A glutamate on a loop of the target, a bacterial methylated-DNA--protein-cysteine methyltransferase, marks this site, placing a negative charge between two phenylalanines. The binder is a nanobody of 118 residues, and numbering runs sequentially along each chain. All structures and effects on binding described here are computed predictions, not laboratory measurements.

Target sequence: MRIQTNYYQDTFESPFGKFSIRSSEHAIEEIKFTDFQQKRTHPLIDQCKKQLEEYFNSQRFEFDLPINMNGTPFQKNVWKALCSIPFGHTVSYQSIAIQLNNHTAARAVGAANGQNPIAIIVPCHRVIGKNGSLTGYAGGIQLKQQLLNLEQSMISL

Starting nanobody: QVQLVESGGGLVQPGGSLRLSCVASGFTVSDYNMNWFRQAPGKEREFVAGVHRTGGPTYYADSVKGRFTVSRDDAKNTVYLQMNSLKPEDTGVYYCKRHDLFEPDSLWGQGTQVTVSS

Co-folded model of the target and the binder:
Amino acid sequence: MRIQTNYYQDTFESPFGKFSIRSSEHAIEEIKFTDFQQKRTHPLIDQCKKQLEEYFNSQRFEFDLPINMNGTPFQKNVWKALCSIPFGHTVSYQSIAIQLNNHTAARAVGAANGQNPIAIIVPCHRVIGKNGSLTGYAGGIQLKQQLLNLEQSMISL
Amino acid sequence: QVQLVESGGGLVQPGGSLRLSCVASGFTVSDYNMNWFRQAPGKEREFVAGVHRTGGPTYYADSVKGRFTVSRDDAKNTVYLQMNSLKPEDTGVYYCKRHDLFEPDSLWGQGTQVTVSS
Repeated sequence: MRIQTNYYQDTFESPFGKFSIRSSEHAIEEIKFTDFQQKRTHPLIDQCKKQLEEYFNSQRFEFDLPINMNGTPFQKNVWKALCSIPFGHTVSYQSIAIQLNNHTAARAVGAANGQNPIAIIVPCHRVIGKNGSLTGYAGGIQLKQQLLNLEQSMISL
Repeated sequence: QVQLVESGGGLVQPGGSLRLSCVASGFTVSDYNMNWFRQAPGKEREFVAGVHRTGGPTYYADSVKGRFTVSRDDAKNTVYLQMNSLKPEDTGVYYCKRHDLFEPDSLWGQGTQVTVSS
């Protein structure tokens, strides 16, 4: 595969578990919850790990990293809309669908949200059901709740 | 031409106040998250405060929480940093920064010097 010769990867230890980080020479492309792979480090990966450390330590509320998200145009529009959700806040799937001028697309938004390639930085954990239910998360509902609690506890004071 | 211009810095005694302004040209501040950073001599630039593009959520470094307030005036295309109860540790050059995750090259102002000393 041509992509494997041009990518870098490492793991990050968080209070809630391990994450894998994958990048090209130019951008972060994936953050996943459980995959461990052979390390091939790069300054961009080191920057990403530092910013994630700051995030989990209540010192960072926005990520400042180049990212590249591979997906369909609809998926990319959803993921871009996710990045407008402020730290410590949540929105509904329907709210995202309305933002994209497609008020009937809440289920499709949910599917795209679940396919988010870059966890935490693209904040799919900040989208919840209209009644407050977590409904699902690629890293599991317990992790989704832990991330939301972390963000809310950091802004409640 | 896209630029950020900071003003309002100066010399102030401990316990004093300053209000910094950051005027944006060539773009609309409400389209971006807008942040303040500062840099003391010999130190790395550090985050101070920021306001989300939606205008409601604001964020602060622990060292300034409760003392500094960031705000935005969309009609003037300007971001403010109200700095109260200033300490010598707040001394440094204060920079305004435009942030967008999808435009990775940051836009920075030239900075305004804040000096807190007796």

That glutamate is Glu62, and the starting nanobody hydrogen bonds to it through Asn33 and Asn35 in CDR1. CDR2 lies along the target loop around Pro86, while CDR3 reaches the target's Asp64 and a largely hydrophobic patch around Ile67. Each variant is made from, and compared with, the best design so far, called the parent.

What does Y59I do in CDR2? Predicted affinity decreases sharply. The parent's Tyr59 rests against the target's Phe61 and Phe87 and hydrogen bonds to the Phe87 backbone. Isoleucine has neither a ring nor a hydroxyl, which may be why the variant cannot be placed reliably on the target.

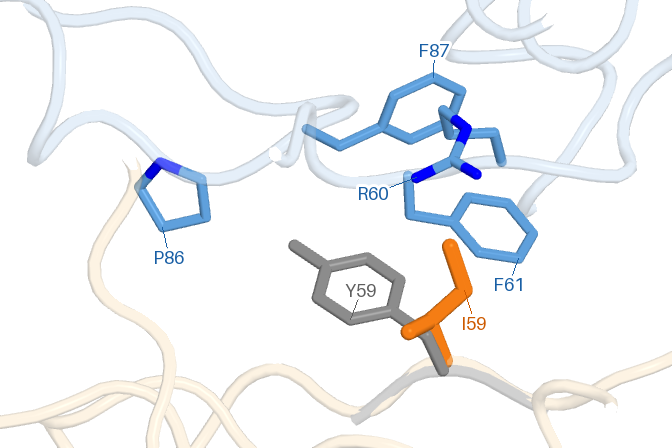
Y59I is laid onto the parent's pose, with the old side chain gray, the new one orange, and target residues including Phe61 and Phe87 blue. Throughout, dashed lines are the polar contacts of just the one model drawn; only those that persist from model to model count as bonds in the text.

How does H52Y, also in CDR2, fare? It brings a large decrease in predicted affinity. The binder's His52 hydrogen bonds to the backbone of target Ser84 and lies against Pro86. No dependable binding mode emerges with tyrosine, whose longer side chain may not fit so close to the target's main chain.

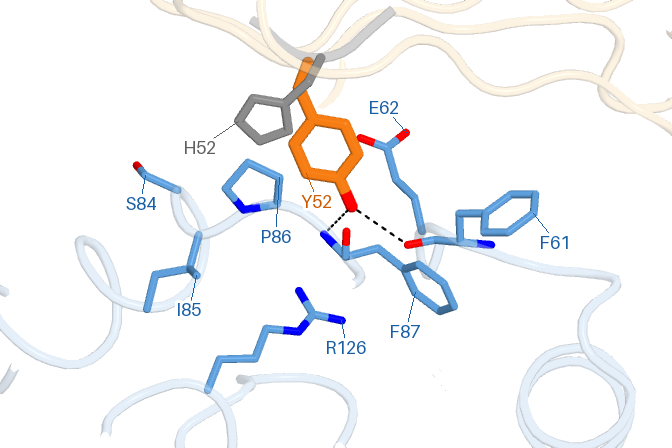
H52Y is shown with target residues including Ser84, Ile85 and Pro86.

What happens with N33H in CDR1? Predicted affinity decreases steeply. The binder's Asn33 touches and hydrogen bonds to target Glu62, whereas the variant's position is uncertain. Histidine can also donate a hydrogen bond, so the difficulty may be the size or geometry of its ring.

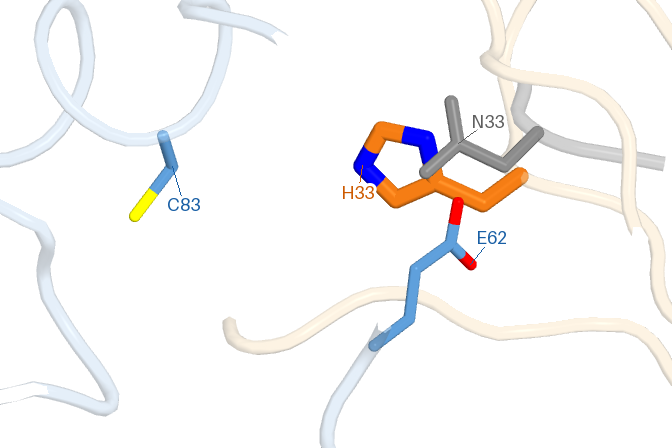
N33H appears beside target Glu62 and Cys83.

What is the effect of S106R in CDR3? Predicted affinity increases greatly, and this variant becomes the parent. The binder's Ser106 only grazes target Asp64, and Arg106 has no lasting contact. Elsewhere, binder His99 gains a hydrogen bond to target Glu62, while binder Lys97 loses its salt bridge to Asp64. Extra positive charge may suit this acidic loop, but the contacts do not explain so large a gain.

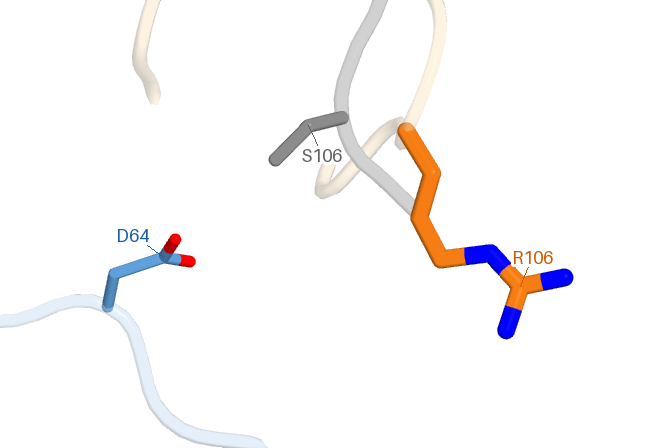
S106R is drawn with target Asp64.

What if Y59F in CDR2 comes with L101G and F102L in CDR3? Predicted affinity decreases heavily, and the complex is poorly defined. In the parent, Leu101 meets target Ile67, and Phe102 covers target Ile67, Met69, Lys80 and Cys83. The variant cuts back this hydrophobic surface and also removes the hydroxyl of binder Tyr59, so it cannot separate their effects.

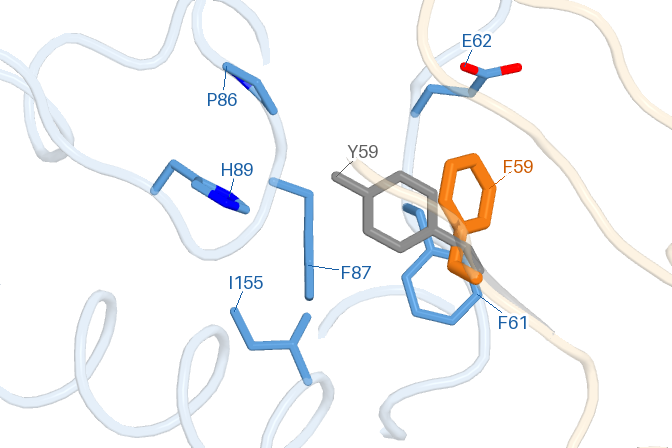
Y59F is overlaid on the parent's pose near target Phe61, Pro86, Phe87 and His89.

How does Y59I behave in a parent carrying Arg106? The decrease in predicted affinity is again large. With no tyrosine to meet target Phe61 and Phe87, the nanobody finds no clear placement, and its Arg106 does not compensate.

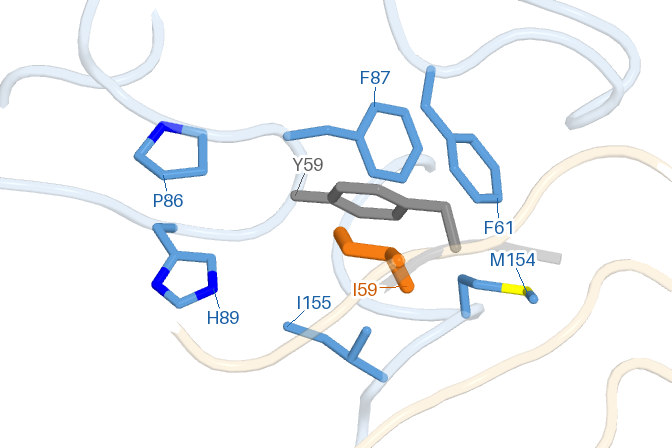
Y59I is shown among target residues including Phe61, Phe87 and His89.

And Y59G? Predicted affinity decreases sharply, with no trustworthy pose. Glycine leaves no side chain to cover the target's Phe61 and Phe87 or reach the Phe87 backbone, and it may also loosen the binder's own chain.

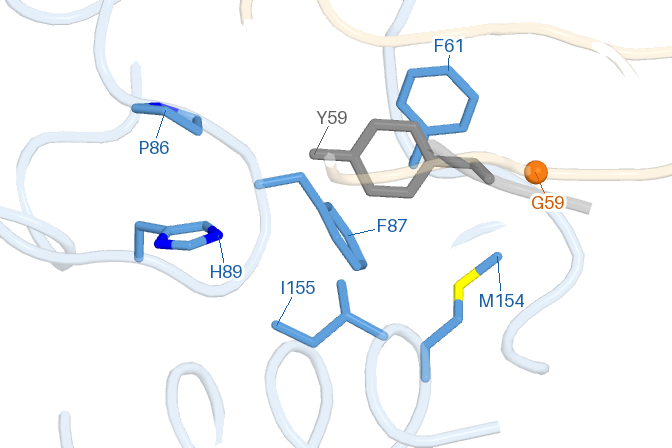
Y59G is pictured with target Phe61, Pro86, Phe87 and their neighbours.

What comes of combining N33I, P57S and H99R, one in each CDR? Together they greatly decrease predicted affinity and leave the binding mode unresolved. The parent's Asn33 and His99 hydrogen bond to target Glu62, His99 also bonds to the target's Phe63 backbone, and binder Pro57 sits against target Pro86 and His89. Isoleucine cannot replace a polar contact, serine offers little nonpolar surface, and arginine may be too long despite its favorable charge. Any of these could contribute.

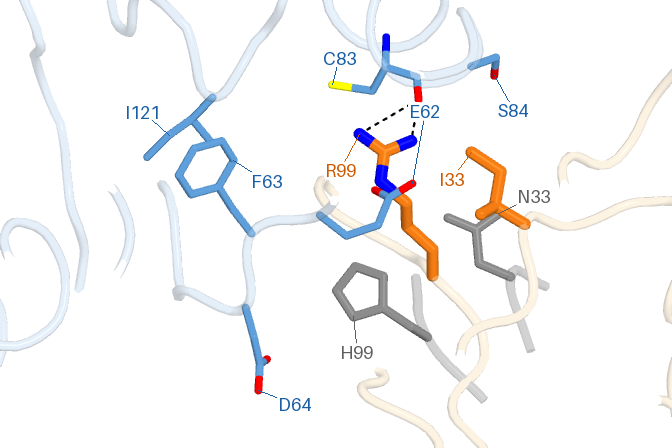
H99R and N33I appear with target residues including Glu62, Phe63 and Asp64.

What does L101I do in CDR3? Predicted affinity is essentially unchanged, and the parent is kept. Binder Leu101 touches target Ile67, while the isoleucine also reaches Phe63 and Cys83, but binder His99 loses its hydrogen bond to target Glu62. These changes may offset each other, and either hydrophobic side chain seems acceptable here.

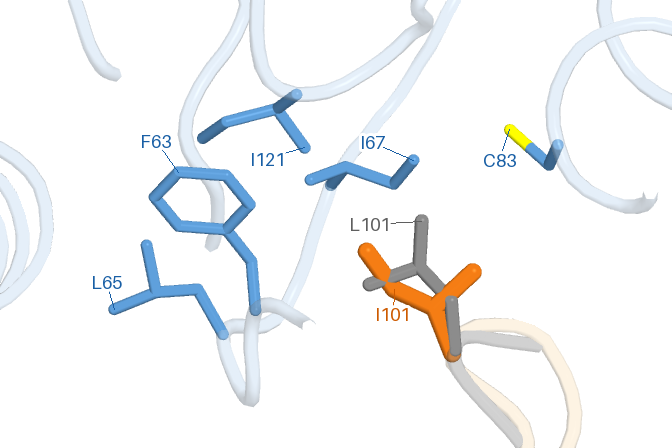
L101I is drawn with target Phe63, Leu65, Ile67, Cys83 and Ile121.

How does P57A in CDR2 compare with the parent? Predicted affinity decreases. Proline sits against target Pro86 and His89, which the smaller alanine merely brushes. The binder's Thr54 now touches Pro86 and takes over from His52 in bonding to the target's Ser84 backbone. Binder Arg106 gains a salt bridge to target Asp64, while binder His99 loses its bond to Glu62. The new contacts apparently fail to repay what is lost.

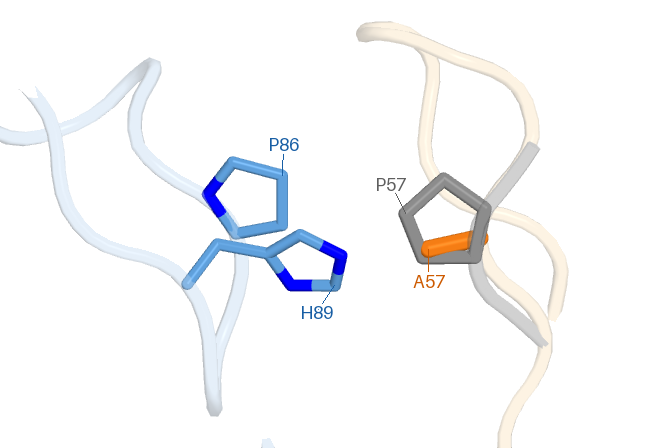
P57A is shown beside target Pro86 and His89.

What follows from H52V and Y59K in CDR2 with F102V in CDR3? Predicted affinity decreases by a wide margin, and no convincing complex forms. The variant gives up the rings that meet the target around Pro86, Phe87 and Met69, along with the parent's means of bonding to the Ser84 and Phe87 backbones. No single substitution can be assigned the loss.

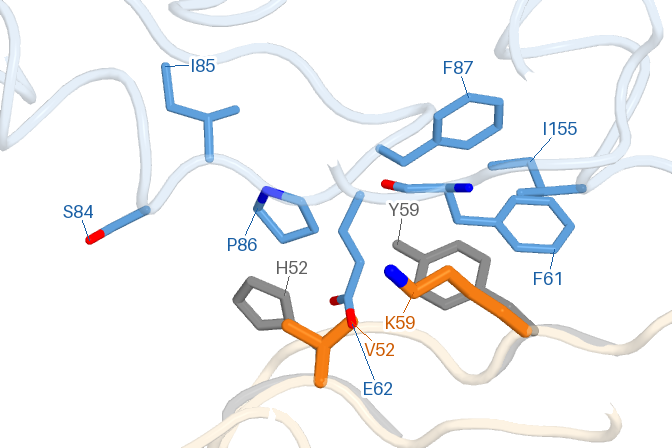
Y59K and H52V are laid onto the parent's pose near target Phe61, Ser84, Pro86 and Phe87.

What about R53W and T54L in CDR2, together with R106S? A large decrease in predicted affinity results. None of the replaced residues holds steady contact with the target, so contacts do not explain why the pose becomes uncertain. Undoing S106R is a plausible cause, though losing binder Arg53 or adding hydrophobic bulk could also matter.

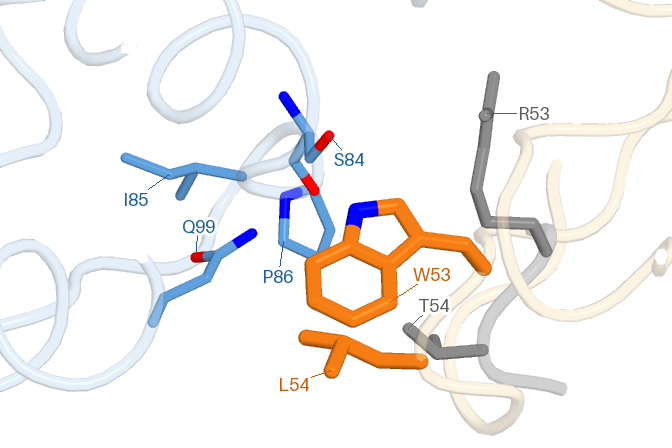
R53W and T54L appear with target Ser84, Ile85, Pro86 and Gln99.

How does the nanobody respond to Y59M? Its predicted affinity decreases strongly, and its pose shifts. Methionine lies against target Arg60, Phe61 and Glu62, without tyrosine's hold on Phe87. Binder His52 leaves target Ser84 and Pro86 for Phe61 and the Phe87 backbone. The binder's Asn33 also meets Phe61, while its framework Phe47 loses that contact. A flexible hydrophobic chain seems unable to keep the original arrangement.

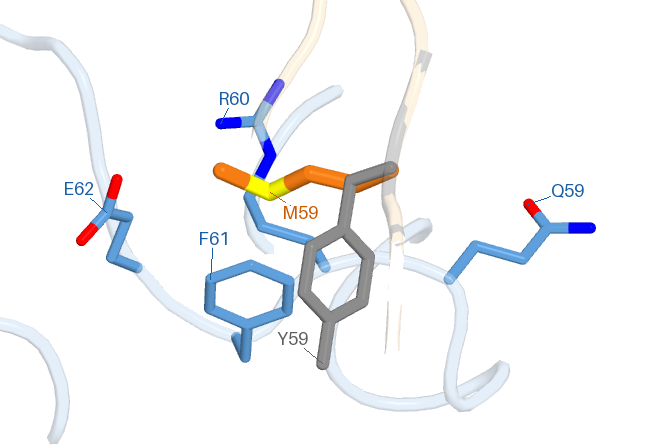
Y59M is shown with the parent laid onto the variant's pose, beside target Gln59, Arg60, Phe61 and Glu62.

What do T54I, P57A and R106S do together? Predicted affinity decreases steeply, and the nanobody has no settled placement. Binder Thr54 and Arg106 lack persistent contacts in the parent, while Pro57 meets target Pro86 and His89. P57A is unfavorable alone and R106S reverses an earlier gain, so both probably contribute, leaving the role of T54I unknown.

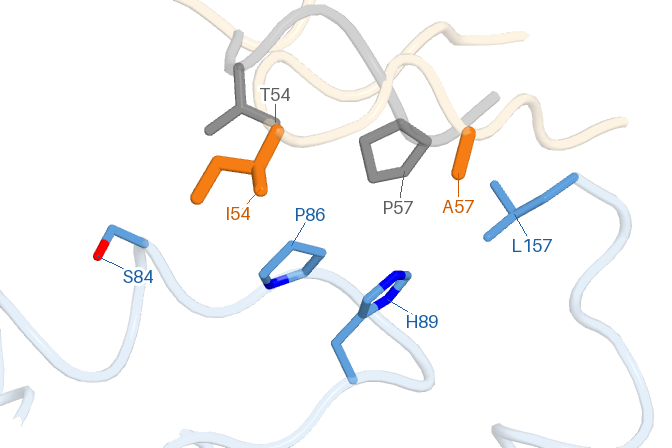
P57A and T54I are drawn with target Ser84, Pro86, His89 and Leu157.

What does Y59F do on its own? It greatly decreases predicted affinity. Phenylalanine keeps a ring that could meet target Phe61 and Phe87, yet the variant cannot be positioned with confidence. Only the hydroxyl is missing, which suggests that its hydrogen bond to the Phe87 backbone is central. That reading also fits the results with isoleucine, glycine and methionine.

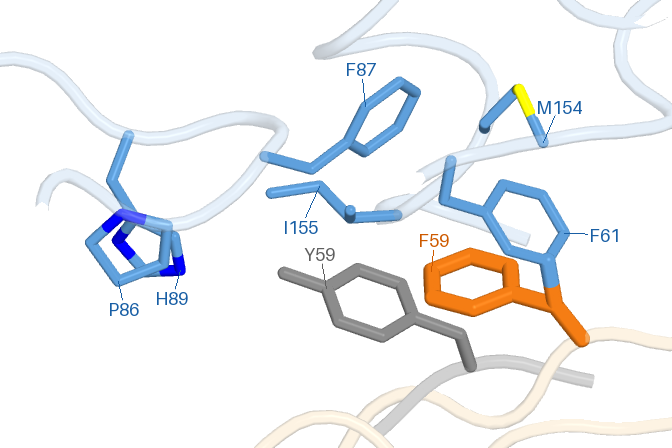
Y59F is pictured among target residues including Phe61, Pro86 and Phe87.

What happens when P57V in CDR2 joins H99N and F102W in CDR3? Predicted affinity increases, and all three substitutions are carried forward. Binder Val57 preserves proline's contacts with target Pro86 and His89. Binder Asn99 retains the hydrogen bonds to target Glu62 and the Phe63 backbone, without histidine's packing against Glu62 and Asp64. Binder Trp102 gives up target Ile67, keeps Met69, Lys80 and Cys83, and extends along the helix to Lys76 and Trp79.

Elsewhere, the binder's framework Glu44 forms a salt bridge with target Lys50, its Lys97 pairs again with target Asp64, and its Leu101 reaches target Phe63. The broader tryptophan ring may help by covering more of the helix, but the gain belongs to the set as a whole.

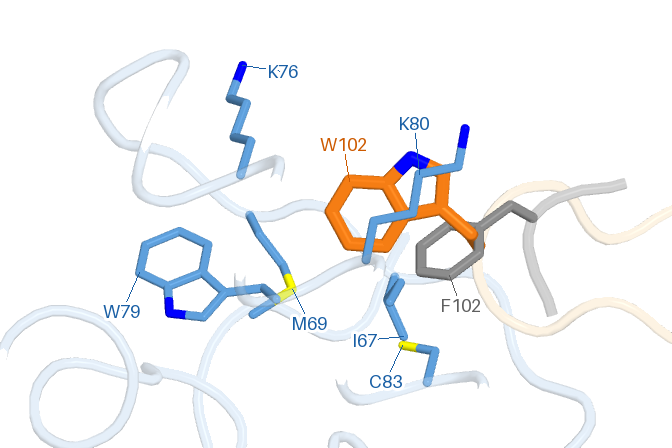
F102W is shown with target Ile67, Met69, Lys76, Trp79, Lys80 and Cys83.

This variant is the best design overall. It carries P57V, H99N, F102W and S106R, and its predicted affinity is far above that of the starting nanobody, with a confidently modelled interface.

Final nanobody: QVQLVESGGGLVQPGGSLRLSCVASGFTVSDYNMNWFRQAPGKEREFVAGVHRTGGVTYYADSVKGRFTVSRDDAKNTVYLQMNSLKPEDTGVYYCKRNDLWEPDRLWGQGTQVTVSS

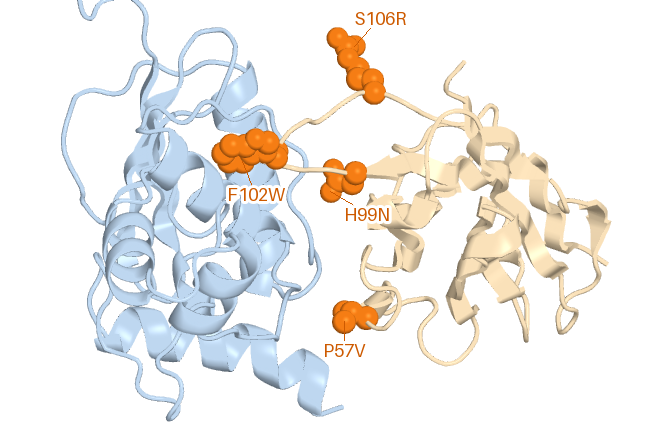
The whole final complex has the target in pale blue and the binder in pale orange, with side chains that differ from the start as orange spheres.

For this target, the predictions favor a binder whose CDR2 combines packing with hydrogen bonds to the target's backbone. That means tyrosine at binder position 59, against target Phe61 and Phe87, and histidine at 52, against target Ser84 and Pro86. Binder position 57 appears to need enough nonpolar bulk to reach target Pro86 and His89, as proline and valine do.

Around target Glu62, they favor compact hydrogen bond donors: asparagine at binder positions 33 and 35, and asparagine or histidine at 99. Binder Lys97 can pair with target Asp64, and arginine is preferred to serine at 106 even without a steady contact. The hydrophobic patch and adjoining helix suit leucine or isoleucine at binder position 101 and a large aromatic residue at 102.

The predictions argue against replacing binder Tyr59, even with phenylalanine, and against histidine at 33, tyrosine at 52 or alanine at 57. Smaller side chains at 101 and 102 also look risky, although that evidence comes only from variants that lose Tyr59 as well.